The binder covers a broad, largely hydrophobic surface on a nuclear transport factor 2 family protein from Salinimonas, running from the target's C-terminal helices across exposed loops to a pocket between helices and strands. It is a three-helix minibinder of 92 residues. All structures and binding outcomes here are computed, not measured.

Target: MTHIERFCSIYRDLTKISSNDLRTIYTEDVEFIDPIQRHKGRDSVEAYFSKLNENARSCKFDITNTIPCDTNNDGVTAVLTWHMTLELNTPRKTIHLDGTTLLKEGASGFYYHRDYYDLGEMVYEHVPVVGWLVMKIKRKLAQ

Starting binder: GDDDDDEEKEEALEEKIEALEEAIEKLQDAVEEHEELQASGDGDDEELEEAIEKIIEALEKLVEVLDLFEDEEFKEAKEDVQTALNTLKAFS

Here is the predicted structure of the unmutated complex.
Amino acid sequence: MTHIERFCSIYRDLTKISSNDLRTIYTEDVEFIDPIQRHKGRDSVEAYFSKLNENARSCKFDITNTIPCDTNNDGVTAVLTWHMTLELNTPRKTIHLDGTTLLKEGASGFYYHRDYYDLGEMVYEHVPVVGWLVMKIKRKLAQ
Amino acid sequence: GDDDDDEEKEEALEEKIEALEEAIEKLQDAVEEHEELQASGDGDDEELEEAIEKIIEALEKLVEVLDLFEDEEFKEAKEDVQTALNTLKAFS
């Protein structure tokens, strides 16, 4: 089984990924980057997934495309596209997010994992509703 | 009306609205700062951490201000913002 095949088989629900699973796909010195933080080393990635598990009932990834890459100049060996469905503990809500992952593969696994997604979409999508509530109240005050 | 109670309620509501507008503006500014950091590609771990903390703090303030309103629409908005906040914290 190739590293990318194993990655896709394991990366189904982040709350169910074990430390042993992570050791099969990431090098010890992996760099794991997303719009929120940078993790240096597999131990940091393990801690991150453990914390996610405390706050979510599930964090499912539907990997929609797996695009192998020629890596001569940059080292990127695959680009994945995905749809994430997160089931949050508190409040009990479902969050959807689309994103892209760049992977760089070494001999023993991926040494680079970078997620690209719109943090503004995740955080900002409810602000227009609050803005409309503000406008509603301002109209009442002007009456 | 012209009732003293009505004027006092309007002044209190205006204060809440100003707080809400300020919280929204701070969130917008924090998100923009984070987007500029991501676009540059040069931010270090501390700069990214600080940018995310500003977003978290702005969301926390927004939840706090929304909690001051009794209307059902505000309760729903508060829960939605709380969801965004807790989602961000789960990935932080």

Each step mutates the reference, the best binder so far, and is compared with it.

## Step 1

Ile17Met + Leu20Tyr alters the binder's first helix, where Ile17 touches target Val134, Ile137 and Lys138, and Leu20 touches target Val130 and Val134. The resulting sequence is predicted to bind more tightly and becomes the reference. Both new residues reach target Leu133, and Tyr20 hydrogen-bonds to the backbone of target Pro128. Tyrosine may help by anchoring hydrophobic packing with a polar bond, though neither mutation is tested alone.

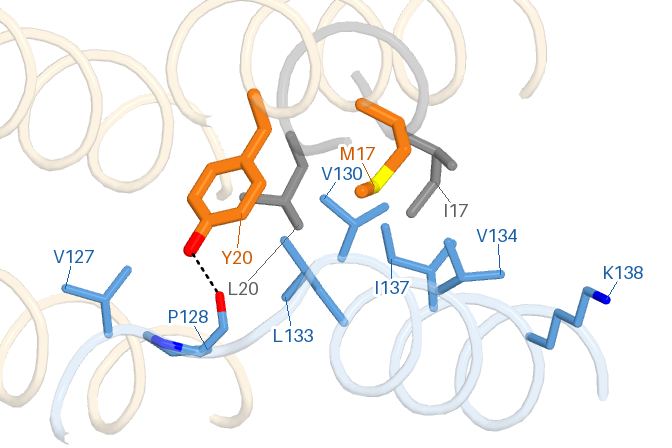
Ile17Met + Leu20Tyr, with old side chains gray, new ones orange, and target residues, including Pro128 and Leu133, blue. Each close-up shows one of several predicted models, with close polar atoms joined by dashes; a bond that most other predictions lack is treated as absent in the text.

## Step 2

In Glu79Pro + Phe91Gln, Glu79 grazes target Pro91 and Lys93, while Phe91 fills a pocket lined by target Tyr48, Leu52, Cys59, Met84, Leu86 and Met122. Against the reference, this variant loses heavily on predicted affinity. Gln91 hydrogen-bonds to target Tyr117 but abandons most of that lining. An amide probably replaces the buried ring poorly, and proline may distort the binder's third helix.

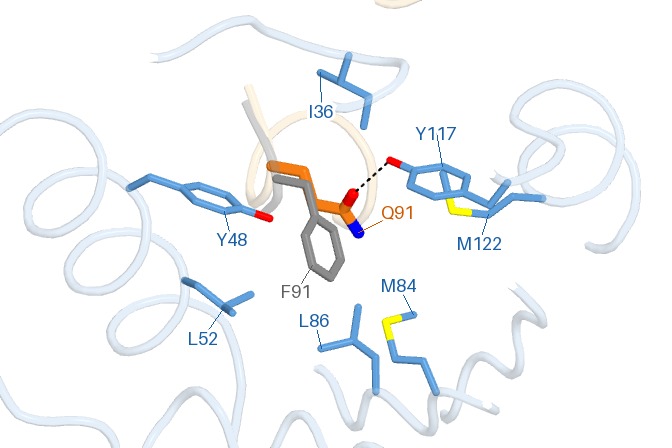
Phe91Gln among target Tyr48, Leu52, Tyr117 and Met122.

## Step 3

Leu13Asp + Phe69Trp + Val81Ala + Leu88Glu replaces four nonpolar residues. Leu13 and Phe69 touch target Ile137, Val81 skims target Pro128, and Leu88 rests on target Ile36 and Val123. Following these mutations, the target is expected to be bound worse. Asp13 and Trp69 make no lasting contact, and Glu88 only brushes a hydrophobic patch that probably disfavors its charge.

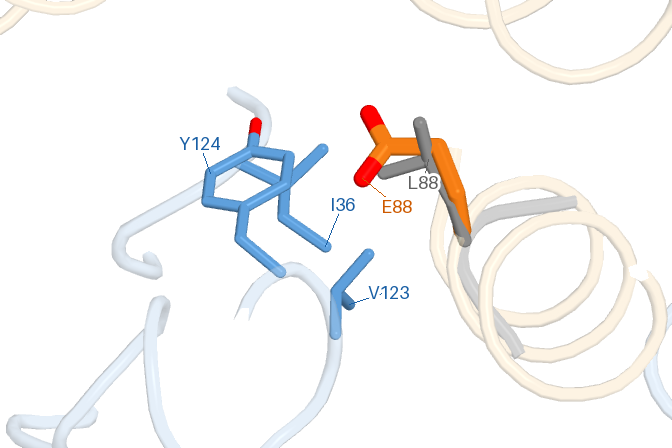
Leu88Glu beside target Ile36, Val123 and Tyr124.

## Step 4

Gly41Val + Lys89Arg changes a loop glycine near target Arg38 and a third-helix lysine near target Asn55, both marginal contacts. The variant gives a predicted affinity loss. Val41 has no stable partner, and Arg89 grazes target Lys51. Binder Glu35 now sits near target Asp118, so repulsion may contribute.

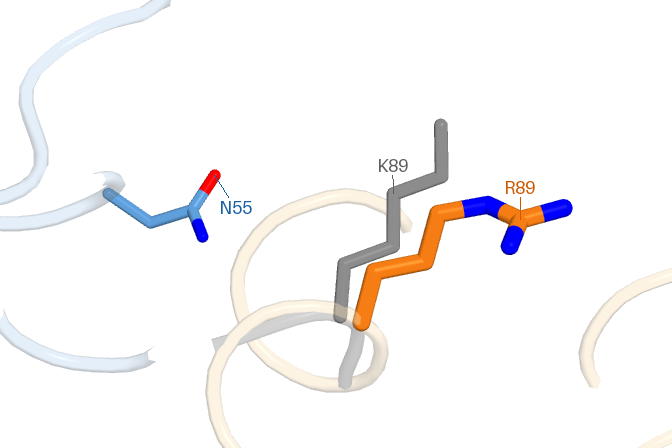
Lys89Arg near target Asn55.

## Step 5

In Leu13Phe + Glu18Phe + Gln38Met + Gln82Leu, Leu13 touches target Ile137 and Leu141, Glu18 has no lasting partner, Gln38 hydrogen-bonds to target Asp34 and Arg38, and Gln82 touches target Pro91. Our model suggests that the set enhances recognition, and it becomes the reference. Met38 lies along target Pro35, Ile36 and Gln37, Leu82 keeps target Pro91, and neither phenylalanine engages steadily. Nonpolar packing on these target loops may explain the gain, but no mutation can be singled out.

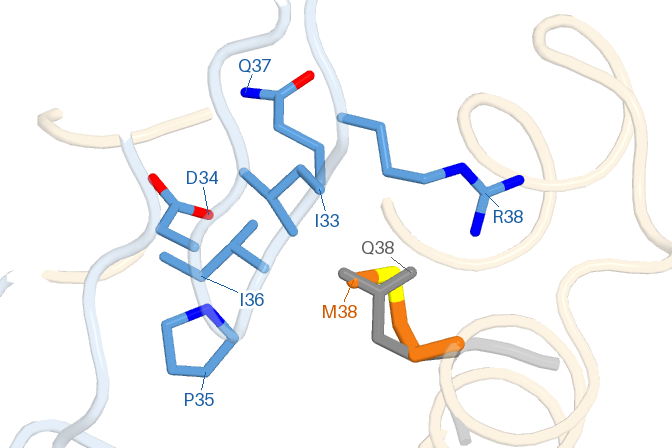
Gln38Met along target Ile33 through Arg38.

## Step 6

Met38Glu + Glu79Val replaces that methionine on the target's Pro35 loop and a glutamate against target Pro91. With these mutations, the complex is predicted to form less readily. Val79 keeps its partner, but Glu38 loses target Ile36 and Gln37, suggesting that a carboxylate covers this loop less well.

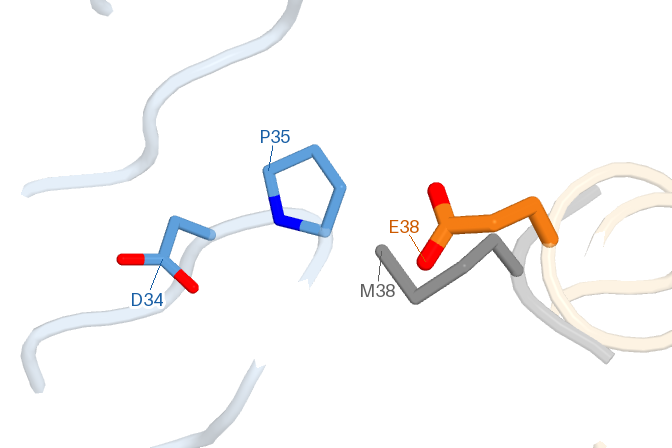
Met38Glu near target Asp34 and Pro35, with the old binder overlaid on the new pose.

## Step 7

Asp71Asn + Ala84Gln alters a loop residue touching target Lys140 and a third-helix alanine against target Val123. The sequence containing both is predicted to bind far more loosely. Asn71 shifts to target Ile137, and Gln84 adds a hydrogen bond to the backbone of target Glu125. That bond may not repay fitting a larger, polar group into a snug site.

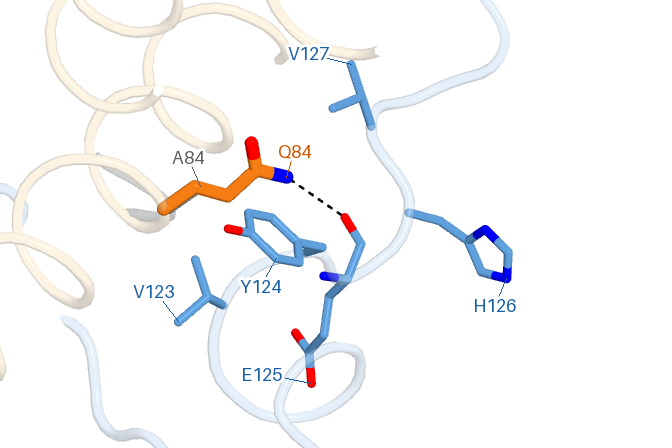
Ala84Gln beside target Val123 through Val127.

## Step 8

In Glu21His + Leu48Phe, Glu21 touches target Val130, and Leu48, in the second helix, touches target Gln37. The variant roughly ties on predicted affinity, so the reference stays. Phe48 also reaches target Arg38 while His21 loosens its contact, changes that may cancel.

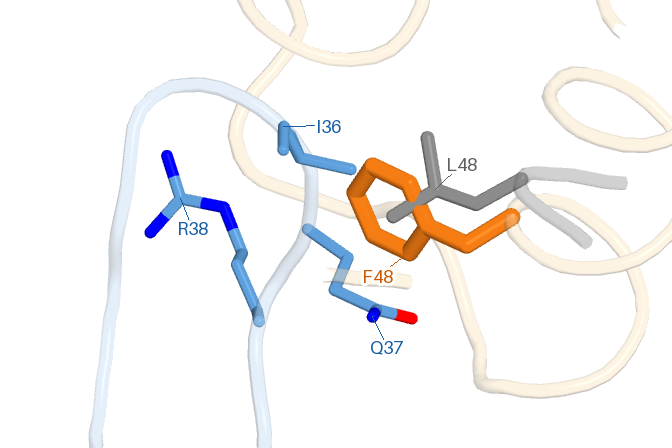
Leu48Phe near target Ile36, Gln37 and Arg38.

## Step 9

Asp80Thr + Ser92Gln changes an aspartate against target Pro128 and the terminal serine, which skims target Ile36, Gln37 and Lys51. Afterward, the target is expected to be bound less well than by the reference. The Gln92 backbone hydrogen-bonds to target Gln37, but Thr80 makes only faint contact. Losing the salt bridge between binder Glu76 and target Lys136 may add to the cost.

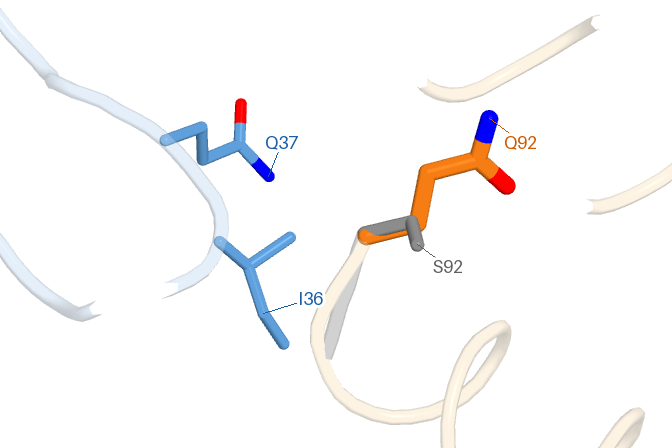
Ser92Gln beside target Ile36 and Gln37.

## Step 10

Met38Gln + Ala84Val + Thr87Ala + Phe91Tyr changes the methionine on the target's Pro35 loop, two residues against target Val123, and the pocket phenylalanine. The result is a large predicted affinity loss. Val84 gains neighbors, but Gln38 and Ala87 hardly engage, and Tyr91 loses target Cys59 and Met122. The pocket may dislike a hydroxyl, although the thinner packing elsewhere could matter as much.

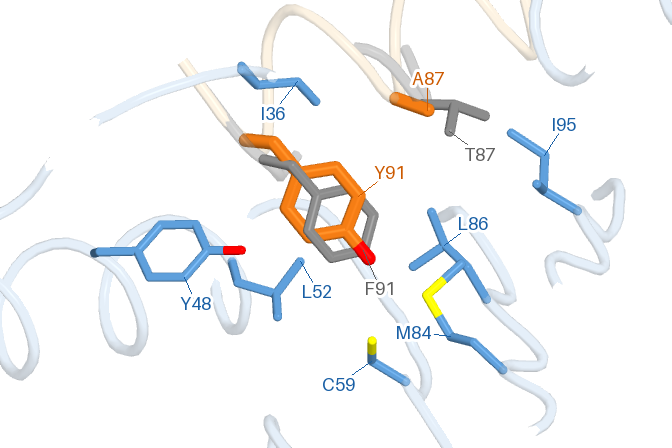
Phe91Tyr + Thr87Ala among target Tyr48, Leu52, Leu86 and Ile95.

## Step 11

Tyr20Leu + Met38Arg replaces the tyrosine bonded to target Pro128 and the methionine covering target Pro35 through Gln37. Our model suggests that this greatly hinders recognition. Leu20 touches only target Val134, and Arg38 bonds to the backbone of target Pro35 but leaves the next two residues. The missing tyrosine bond and reduced packing probably both contribute.

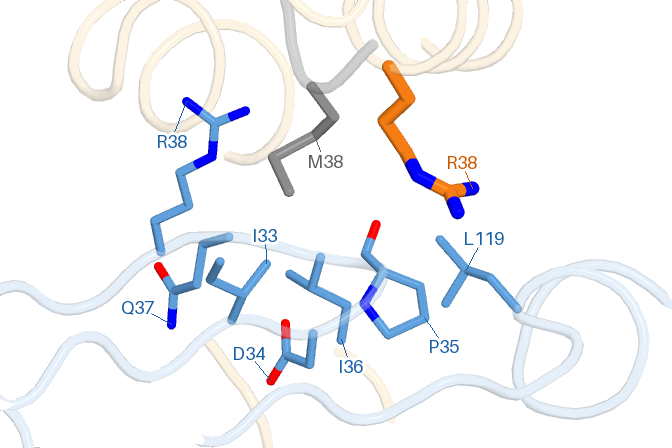
Met38Arg near target Pro35, Ile36 and Gln37.

## Step 12

Ile24Val + Glu79Asp shortens an isoleucine skimming target Val127, Pro128 and Val130 and a glutamate against target Pro91. The modelled complex forms about as readily, and the reference stays. Val24 loses contact while Asp79 keeps it, suggesting that the extra length contributes little at either site.

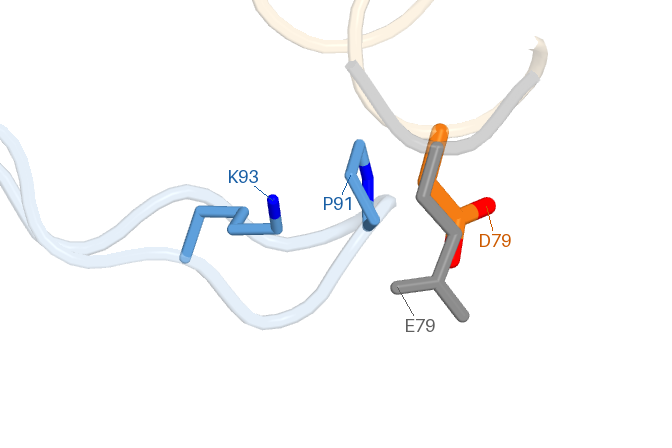
Glu79Asp near target Pro91 and Lys93.

## Step 13

In Tyr20His + Ile55Tyr, Tyr20 engages target Pro128, Val130 and Leu133, while Ile55, in the second helix, meets target Tyr124. This sequence is predicted to bind much more loosely. His20 retains only target Val130, and Tyr55 moves to target Val123. Histidine may be too short for the backbone bond, and the bulkier Tyr55 may disturb nearby packing.

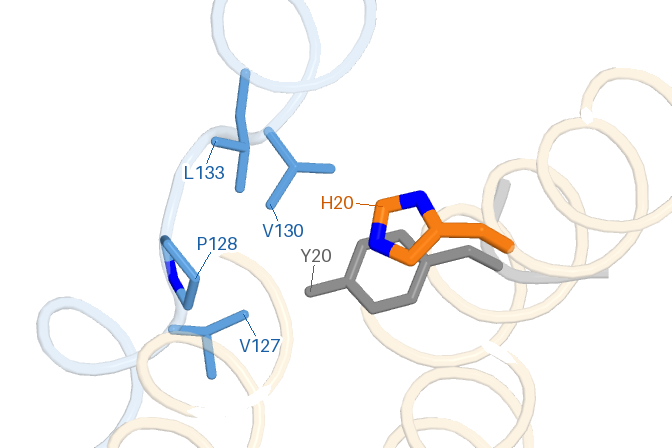
Tyr20His beside target Pro128, Val130 and Leu133.

## Step 14

In Met38Phe + Ile52Arg + Glu73Gln + Ser92Gly, Met38 and Ile52 cover target Ile36 and Gln37, which Ser92 brushes, and Glu73 contacts target Lys136. Against the reference, the variant loses badly on computed affinity. Phe38 slides toward target Ile33, Gln73 moves to target Lys140, and Gly92 stays marginal. Arg52 puts a charge beside hydrophobic target Ile36, one plausible cost among several.

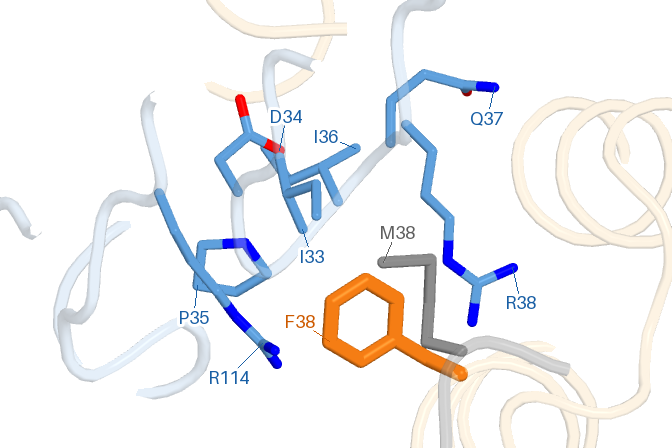
Met38Phe near target Ile33, Asp34, Pro35 and Arg38.

## Step 15

Ile24Val + Glu73Ala trims the isoleucine grazing target Val130 and the glutamate against target Lys136. The target is expected to be bound about as well as by the reference, which is kept. Val24 disengages and Ala73 makes only light contact, so neither original side chain appears essential.

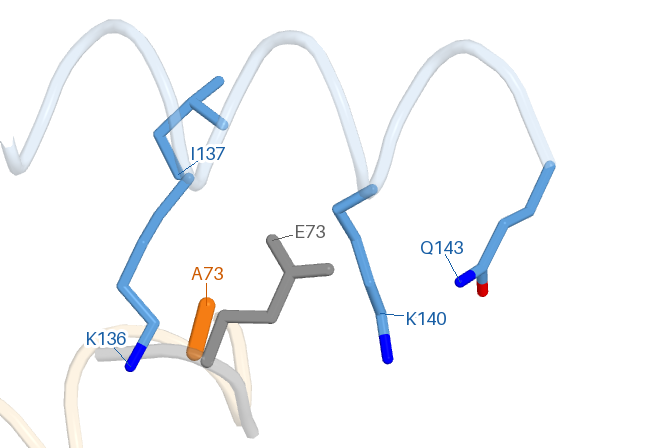
Glu73Ala near target Lys136, Ile137 and Lys140.

## Step 16

In Gly1Ser + Ile24Leu + Phe69Met + Ala77Met, Gly1 has no regular partner, Ile24 and Phe69 skim target Val130 and Ile137 respectively, and Ala77 touches target Trp132. Predicted affinity is near parity, and the reference stays. Leu24 settles on target Val130 and Met77 on target Pro128 and Leu133. Binder Met17, Tyr20 and Phe74 lose that leucine, so packing seems redistributed with little net benefit.

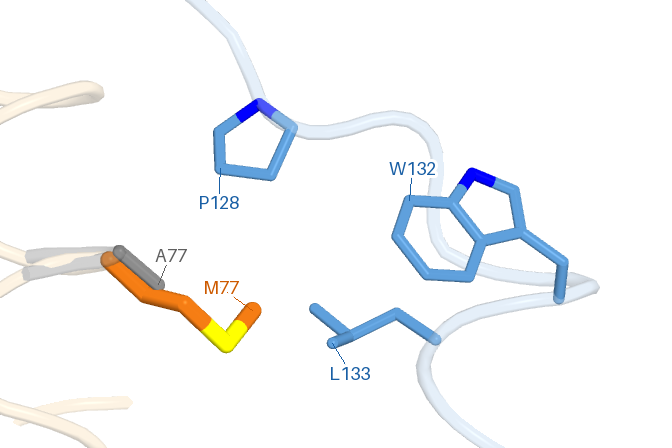
Ala77Met among target Pro128, Trp132 and Leu133.

## What the target wants

The best design comes from step 5 and is predicted to bind far better than the start. It carries Leu13Phe + Ile17Met + Glu18Phe + Leu20Tyr + Gln38Met + Gln82Leu.

Final binder: GDDDDDEEKEEAFEEKMFAYEEAIEKLQDAVEEHEELMASGDGDDEELEEAIEKIIEALEKLVEVLDLFEDEEFKEAKEDVLTALNTLKAFS

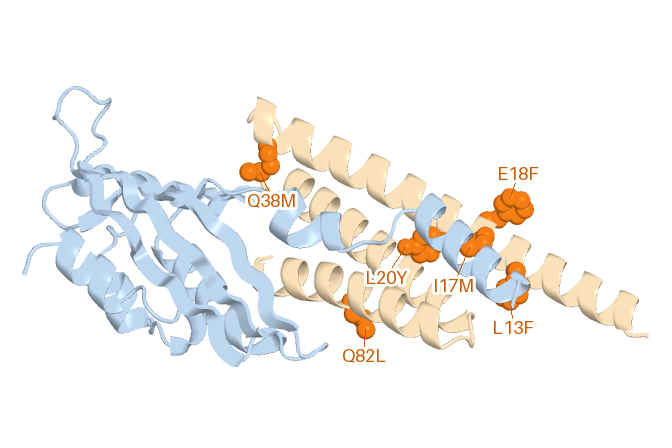
The final complex, with the target pale blue, the binder pale orange, and side chains that differ from the start as orange spheres.

The predictions favor hydrophobic coverage at three sites: binder Phe91 in the pocket around target Leu52 and Met122, a flexible, nonpolar Met38 along the target's Pro35 loop, and Met17 with Tyr20 against target Leu133, where the tyrosine also reaches the backbone of target Pro128. Around target Val123 and Ile36, they favor keeping the binder's small Ala84, its Thr87, and its aliphatic Ile52 and Leu88. Binder positions 24 and 73 appear more forgiving.

Because the mutations always come in groups, these preferences are inferences. The predictions argue against polar groups in the pocket, charges at binder positions 38, 52 and 88, and shorter replacements for Tyr20. They also disfavor giving up hydrophobic packing for the sake of a new hydrogen bond.